# Mutational analysis of a minibinder against a RelE/ParE family toxin

The target was a type II toxin-antitoxin system RelE/ParE family toxin from Polaromonas sp.

Target sequence: MAGIKPALHSPQASVDIENTIDYYLVEAPHMVEHFVDALENAIAHIQRSPGTGSPRYAVELNIPGLQFWTLANFPFSLFYMEHDDHLWVVRLVHMSRDIPPSLQAGVV

Starting binder: SLKDMKKKRAQRLIKRLKRFFSRLKESFEAVFSSNDSDFNADYYSVEYLDSILDNVANKVARLLP

A model of the two together, with the target as the first chain:
């Protein structure tokens, strides 16, 4: 089986995850476990099939290789890049937002 | 009782979160131990992940009885 790369998270992506969990803990506590499940499934998917993400914003933001994958049943997308020995999860972004220039700050 | 059921759910959630963040930390260890990474230490989030887990676990304990 081809090697599966570990997924590393930028500090900004880690904060995004915390903020999302905090939001659901207050607004819909029963959704928190479902969100974590969806996030784990999305991370597993991009590890297994890193080329299946959408490159829609890569040219617009001038970040070659930027892709995203949307969580099942949640309005969040994982933005990531594939490197030689790992995946780099740049941000977790709510789909109703414009993709901000601050996304470039999480790129390594 | 309803209180006991809510306590069990909070405990399960904390356990799930600990497992999730532990896996993220393992990914950093896997990359770091397998090659000389040019990773800037400022981009490592291992200590940050521990802090996030502690913060979230405390919130679960306070907000979910």
């Amino acid at each position: 089986m081809a090697g599966i790369k570990p997924a590393l998270h930028s500090p900004q992506a880690s904060v995004d995850i915390e903020n999302t969990i905090d939001y659901y803990l207050v607004e819909a506590p029963h959704m928190v476990e479902h969100f974590v499940d969806a996030l784990e499934n999305a991370i597993a998917h991009i590890q297994r099939s890193p080329g299946t993400g959408s490159p829609r914003y890569a040219v617009e933001l001038n970040i070659p290789g930027l892709q995203f994958w949307t969580l099942a049943n949640f309005p969040f997308s994982l933005f990531y890049m594939e490197h030689d020995d790992h995946l780099w999860v740049v941000r977790l972004v709510h789909m109703s937002r414009d993709i901000p220039p601050s996304l470039q700050a999480g790129v390594v | 009782s309803l209180k006991d059921m809510k306590k069990k759910r909070a405990q399960r959630l904390i356990k799930r979160l600990k497992r999730f963040f532990s896996r993220l930390k393992e990914s950093f260890e896997a990359v770091f131990s397998s090659n000389d990474s040019d990773f800037n230490a400022d981009y490592y989030s291992v200590e940050y992940l521990d802090s996030i887990l502690d913060n979230v676990a405390n919130k679960v304990a306070r907000l979910l009885p």

All structures and effects on binding were computed, not measured, and reflect how a structure prediction model judged each interface.

Round 1. N55Y replaced an asparagine in the binder's second helix that grazed target Glu18. Predicted binding was far weaker than for the starting design, which remained the current lead. The model could not place the variant reliably, perhaps because a bulky ring fitted poorly beside the acidic face of the target helix.

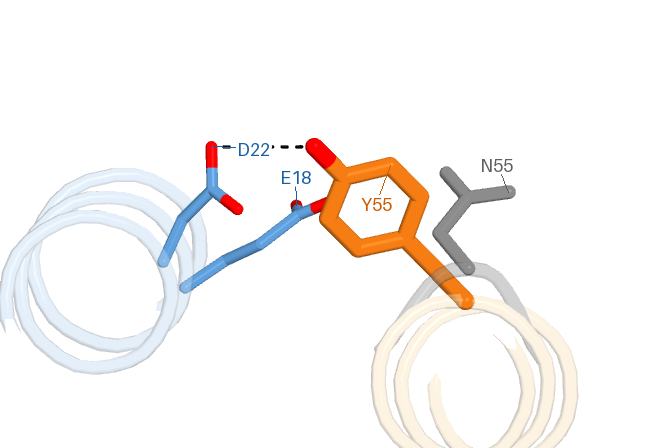
N55Y near target Glu18 and Asp22, with the old side chain gray, the new one orange and target residues blue, as in all close-ups. Each close-up shows one of several predicted models, with close polar atoms joined by dashes; the text counts only contacts that most of the models share.

Round 2. R16S removed a first-helix arginine that formed a salt bridge with target Asp37. The mutation was predicted to weaken binding greatly and was dropped. No dependable complex emerged. Serine was probably too short to reach the acidic side chain or cover the surface beside it.

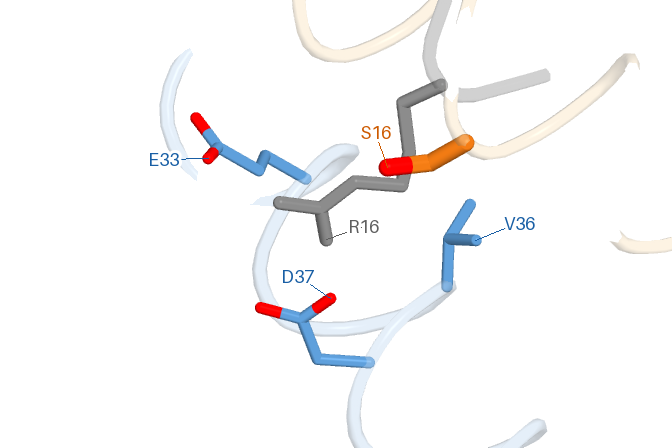
R16S with target Glu33, Val36 and Asp37.

Round 3. V56L lengthened a second-helix residue that only brushed target Glu18, Ile21, Asp22 and Leu25. The variant was a better predicted binder and became the current lead. Leu56 rested against Glu18 and Ile21, suggesting that the extra carbon filled space valine had left open. This outweighed the loss of contact between binder Leu13 and target Glu33, and between binder Phe20 and target Val36.

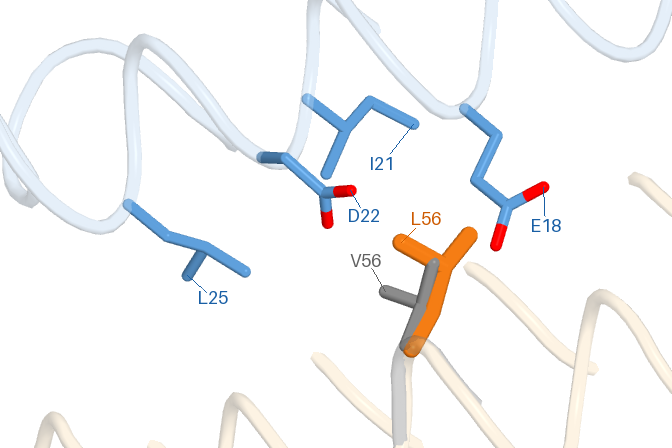
V56L with target Glu18, Ile21, Asp22 and Leu25.

Round 4. L24R, F39A, Y44W and N55G were made together. Binder Leu24 had lain against target Leu8 and His9, and Tyr44 against Trp88, while Phe39 in the connecting loop skimmed His86 and Asn55 skimmed Glu18. Predicted binding was weaker, and the set was discarded. Arg24 retained only His9, and the other new residues made no persistent target contact. Lost hydrophobic contact or a helix-loosening glycine could have contributed, but the effects were not separable.

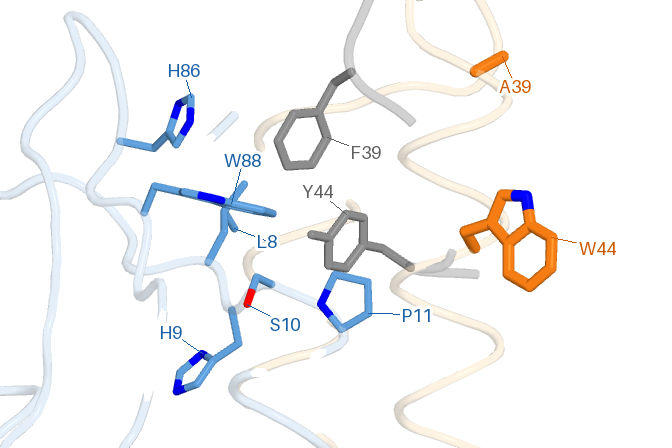
Y44W and F39A with target Leu8, His9, Pro11, His86 and Trp88.

Round 5. V31S altered a first-helix valine nestled against target Pro6, Leu8 and His86. This was a much poorer predicted binder, so the current lead stood. Its position on the target was uncertain. A small hydroxyl group was probably an inadequate substitute for valine's methyl groups on this largely nonpolar patch.

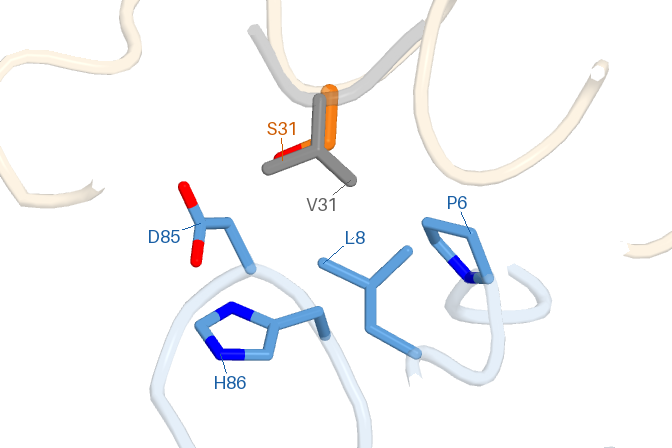
V31S with target Pro6, Leu8, Asp85 and His86.

Round 6. This round combined L13F, Y48M, I52K and L63T. Binder Leu13 had contacted target Val32, Ile52 had contacted Ser14 and Glu18, and Leu63 had contacted Leu25; Tyr48 sat loosely by Pro11, Ser14 and Val15. The combination was predicted to weaken binding sharply and was rejected. No reliable binding mode was found. Three aliphatic contacts had changed in shape or polarity at once, and no single mutation could be blamed.

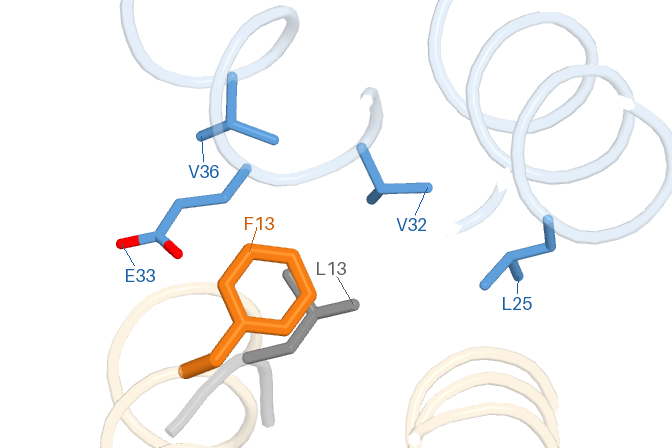
L13F with target Leu25, Val32, Glu33 and Val36.

Round 7. S27M, F28M, Y44F and L56W were introduced together. Binder Ser27 had lightly touched target Pro6, Ala7 and Leu8, while Phe28 met Leu8, Tyr44 met Trp88, and Leu56 met Glu18 and Ile21. Predicted binding was far weaker, and none was kept. The model did not settle on a complex. Tryptophan may have overfilled the space that suited leucine, although it was not tested alone.

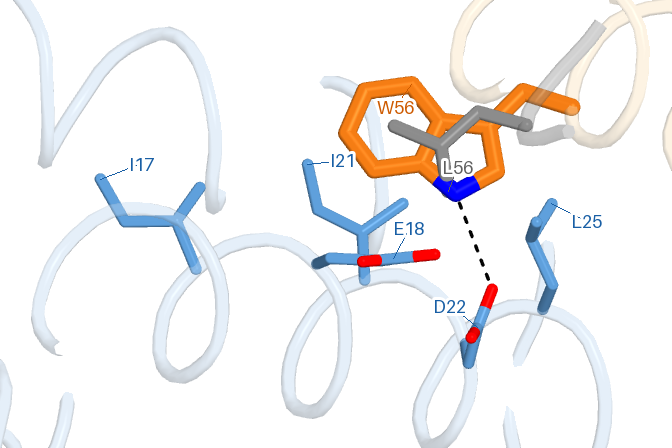
L56W with target Ile17, Glu18, Ile21, Asp22 and Leu25.

Round 8. The mutations were F20I, R23S, F28Y and L64M. Binder Phe20 had covered target Leu39, Glu40 and Ile43, Phe28 lay against Leu8, and Leu64 against Leu25 and Pro29; Arg23 had no lasting partner. The variant was a poorer predicted binder and was set aside. Ile20 reached only Glu40, Ser23 stayed unengaged, Tyr28 kept Leu8, and Met64 traded Pro29 for Glu33. Binder Arg9 and Leu13 also gained contact with target Glu33, the arginine through a salt bridge. Reduced hydrophobic coverage at position 20 was one plausible cost.

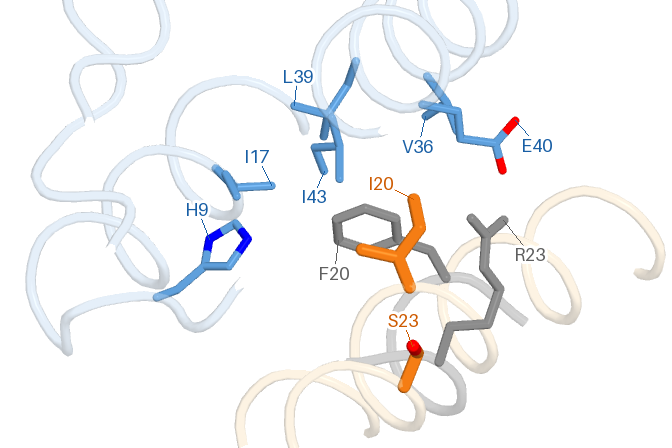
F20I and R23S with target His9, Ile17, Val36, Leu39, Glu40 and Ile43.

Round 9. F20M changed only the phenylalanine covering target Leu39, Glu40 and Ile43. It was predicted to weaken binding, and Phe20 was retained. Met20 touched just Leu39, and binder Tyr43 lost contact with target Pro11. Like isoleucine, methionine spanned less of the target helix, suggesting that this site needed the breadth of an aromatic ring.

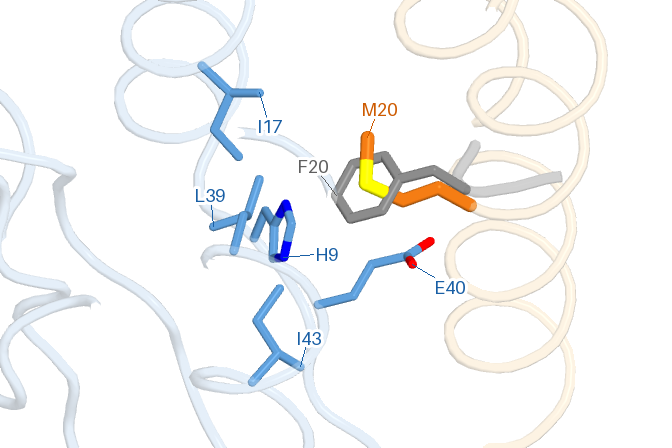
F20M with target His9, Ile17, Leu39, Glu40 and Ile43.

Round 10. Y48Q replaced a second-helix tyrosine in marginal contact with target Pro11, Ser14 and Val15. Predicted binding was stronger, and the variant, which also carried V56L, became the current lead. Gln48 lay against Pro11 and hydrogen-bonded to its backbone, probably anchoring the helix better than the loose ring had. Binder Asn55 gained a hydrogen bond to target Glu18, and Phe20 regained Val36. Binder Val31, Tyr43 and Leu64 lost target His86, Pro11 and Leu25, respectively.

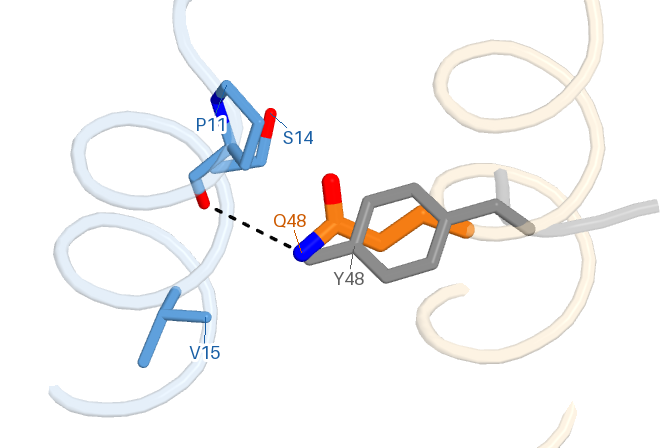
Y48Q with target Pro11, Ser14 and Val15.

Round 11. I52R put a charged residue in place of the second-helix isoleucine lying against target Ser14 and Glu18. The result was a far poorer predicted binder and was not pursued. It could not be positioned with confidence, despite the potential to pair with Glu18. Together with the lysine in round 6, this suggested that compact nonpolar contact mattered more here than complementary charge.

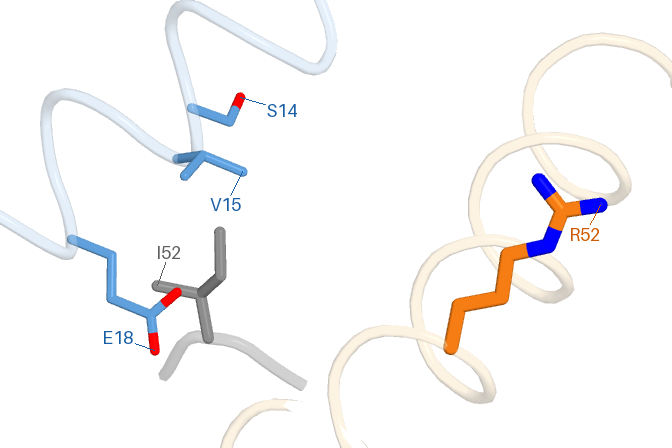
I52R, overlaid on the earlier design's pose, with target Ser14, Val15 and Glu18.

Round 12. R16Y returned to binder Arg16, which in the current lead lay across target Val36 and formed salt bridges with Asp37 and Glu40. Predicted binding was weaker, so arginine stayed. Tyr16 contacted Glu33 and Val36 and hydrogen-bonded to Asp37. The neutral ring preserved surface contact but left Glu40 without this partner, which may explain the decline.

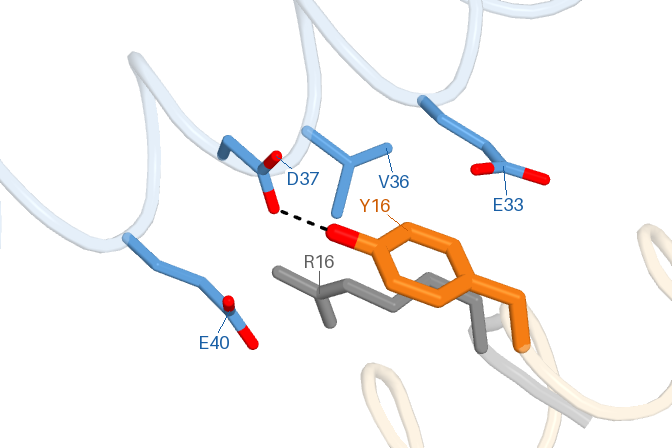
R16Y with target Glu33, Val36, Asp37 and Glu40.

Round 13. R16A, S22N, F28S and N55R were combined. Binder Arg16 had engaged target Val36, Asp37 and Glu40, Phe28 had rested on Leu8, and Asn55 had hydrogen-bonded to Glu18; Ser22 made no regular contact. The set was predicted to weaken binding and was abandoned. Ala16 only grazed Val36 and Glu40, Ser28 scarcely reached Leu8, and Asn22 remained free. Binder Phe20 lost target Val36 and Leu63 lost Leu25, while Tyr43 gained Trp88. Arg55 formed a salt bridge with Glu18, apparently too little to offset the other changes.

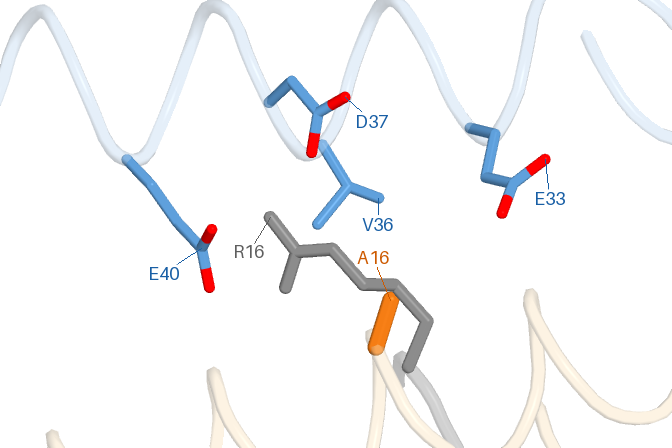
R16A with target Glu33, Val36, Asp37 and Glu40.

Round 14. R16H placed an imidazole ring where arginine had contacted target Val36, Asp37 and Glu40. Predicted binding was essentially unchanged, and the current lead was kept. His16 lay against Val36 and hydrogen-bonded to Glu40. The salt bridges thus appeared replaceable, provided that the side chain still covered Val36 and offered Glu40 a polar partner.

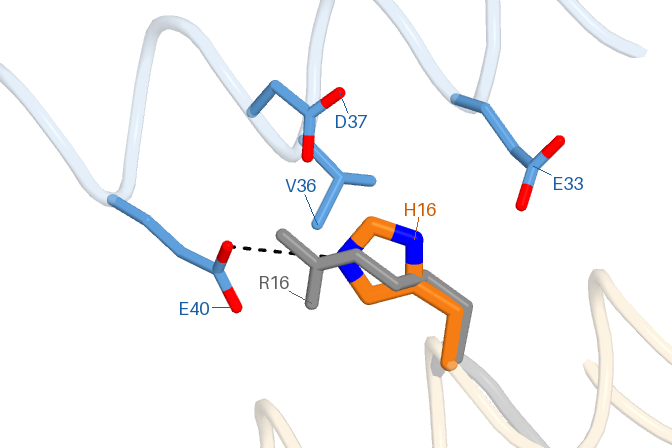
R16H with target Glu33, Val36, Asp37 and Glu40.

Round 15. This round introduced L13I, L24Y, N55Q and K59Y. Binder Leu13 had touched target Val32 and Leu24 had touched His9, while Asn55 hydrogen-bonded to Glu18 and Lys59 formed a salt bridge with Asp22. Predicted binding was much weaker, and all four were dropped. No trustworthy arrangement was obtained. Removing the charge at position 59 and reshaping the two leucine sites were possible causes, though none was isolated.

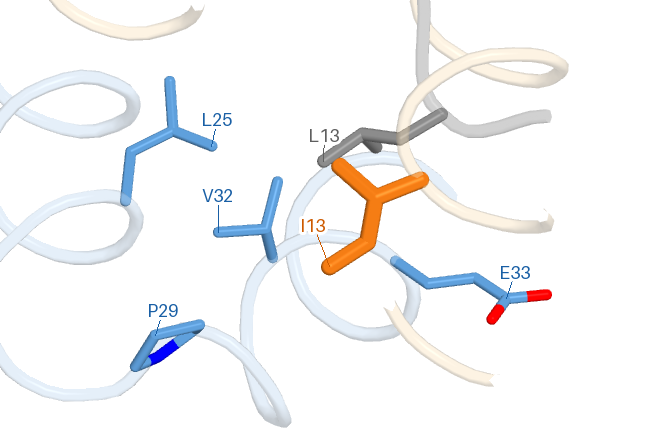
L13I with target Leu25, Pro29, Val32 and Glu33.

Round 16. D36P changed a binder loop residue with no sustained target contact. It made little difference to predicted binding and was not adopted. Pro36 also stayed clear of the target, which probably explained the tolerance. Binder Arg12 lost its salt bridge with target Glu33 and Phe32 lost contact with Leu8, without evident net cost.

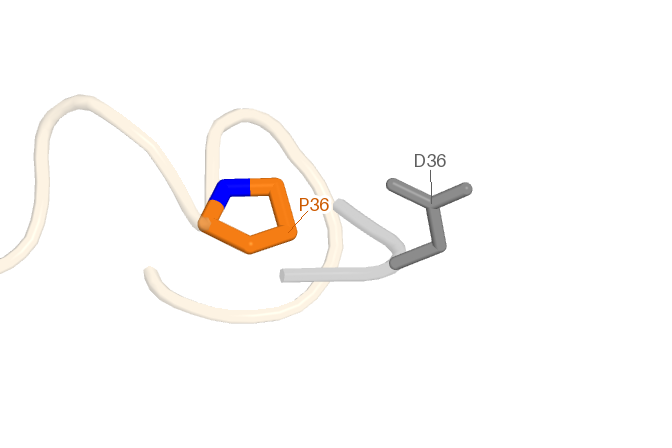
D36P, with the old binder overlaid on the new pose and no target residue near enough to draw.

Round 17. R9L, S27D, Y43S and L63I were made together. Binder Arg9 and Tyr43 had no consistent target partners, Ser27 brushed target Pro6, Ala7 and Leu8, and Leu63 lay against Leu25. The combination was predicted to strengthen binding and became the current lead. Asp27 contacted Pro6 and hydrogen-bonded to the Ala7 backbone. Leu9 grazed Pro29, Ile63 grazed Leu25 and Val26, and Ser43 remained unengaged. Binder Leu17, Phe28 and Lys59 gained target Ile21, His9 and Leu25, respectively, while Phe32 lost Leu8. The bond to the target strand may have helped, but no mutation could be credited individually.

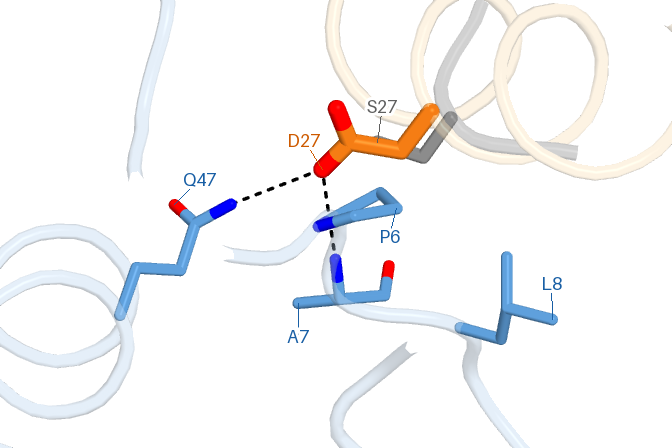
S27D with target Pro6, Ala7, Leu8 and Gln47.

The best design overall was that of round 17, a far better predicted binder than the starting sequence, with a confidently modelled interface. It carried R9L, S27D, Y43S, Y48Q, V56L and L63I.

Final binder: SLKDMKKKLAQRLIKRLKRFFSRLKEDFEAVFSSNDSDFNADSYSVEQLDSILDNLANKVARILP

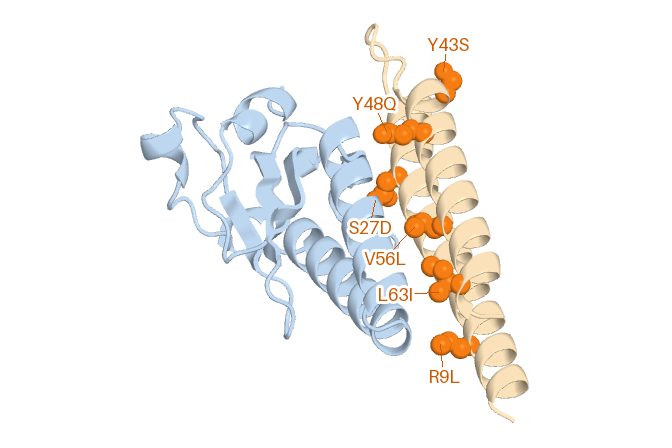
The final complex, with the target pale blue, the binder pale orange and side chains that differ from the start as orange spheres.

Overall, the predictions favored a binder whose two helices combined fitted hydrophobic contacts with well-placed polar groups. On the first helix, they favored aromatic Phe20 over target Val36, Leu39, Glu40 and Ile43, and nonpolar Val31 against Pro6 and Leu8. Position 16 was best served by arginine or histidine, covering target Val36 and bonding to Glu40. Binder Leu13, Leu24 and Phe28 added contact with target Val32, His9 and Leu8, and Asp27 bonded to the Ala7 backbone, although these positions were varied only in combinations.

On the second helix, the predictions favored Gln48 bonding to the backbone of target Pro11, and medium-sized aliphatic residues at positions 52 and 56 against Ser14, Glu18 and Ile21. Binder Asn55 and Lys59 supplied partners for target Glu18 and Asp22, while Val60 and Leu64 covered Leu25 and Pro29. The predictions disfavored serine at binder positions 16 and 31, tyrosine at 16 and 55, a narrower side chain at 20, and a long basic residue at 52, even with an acidic target residue close by.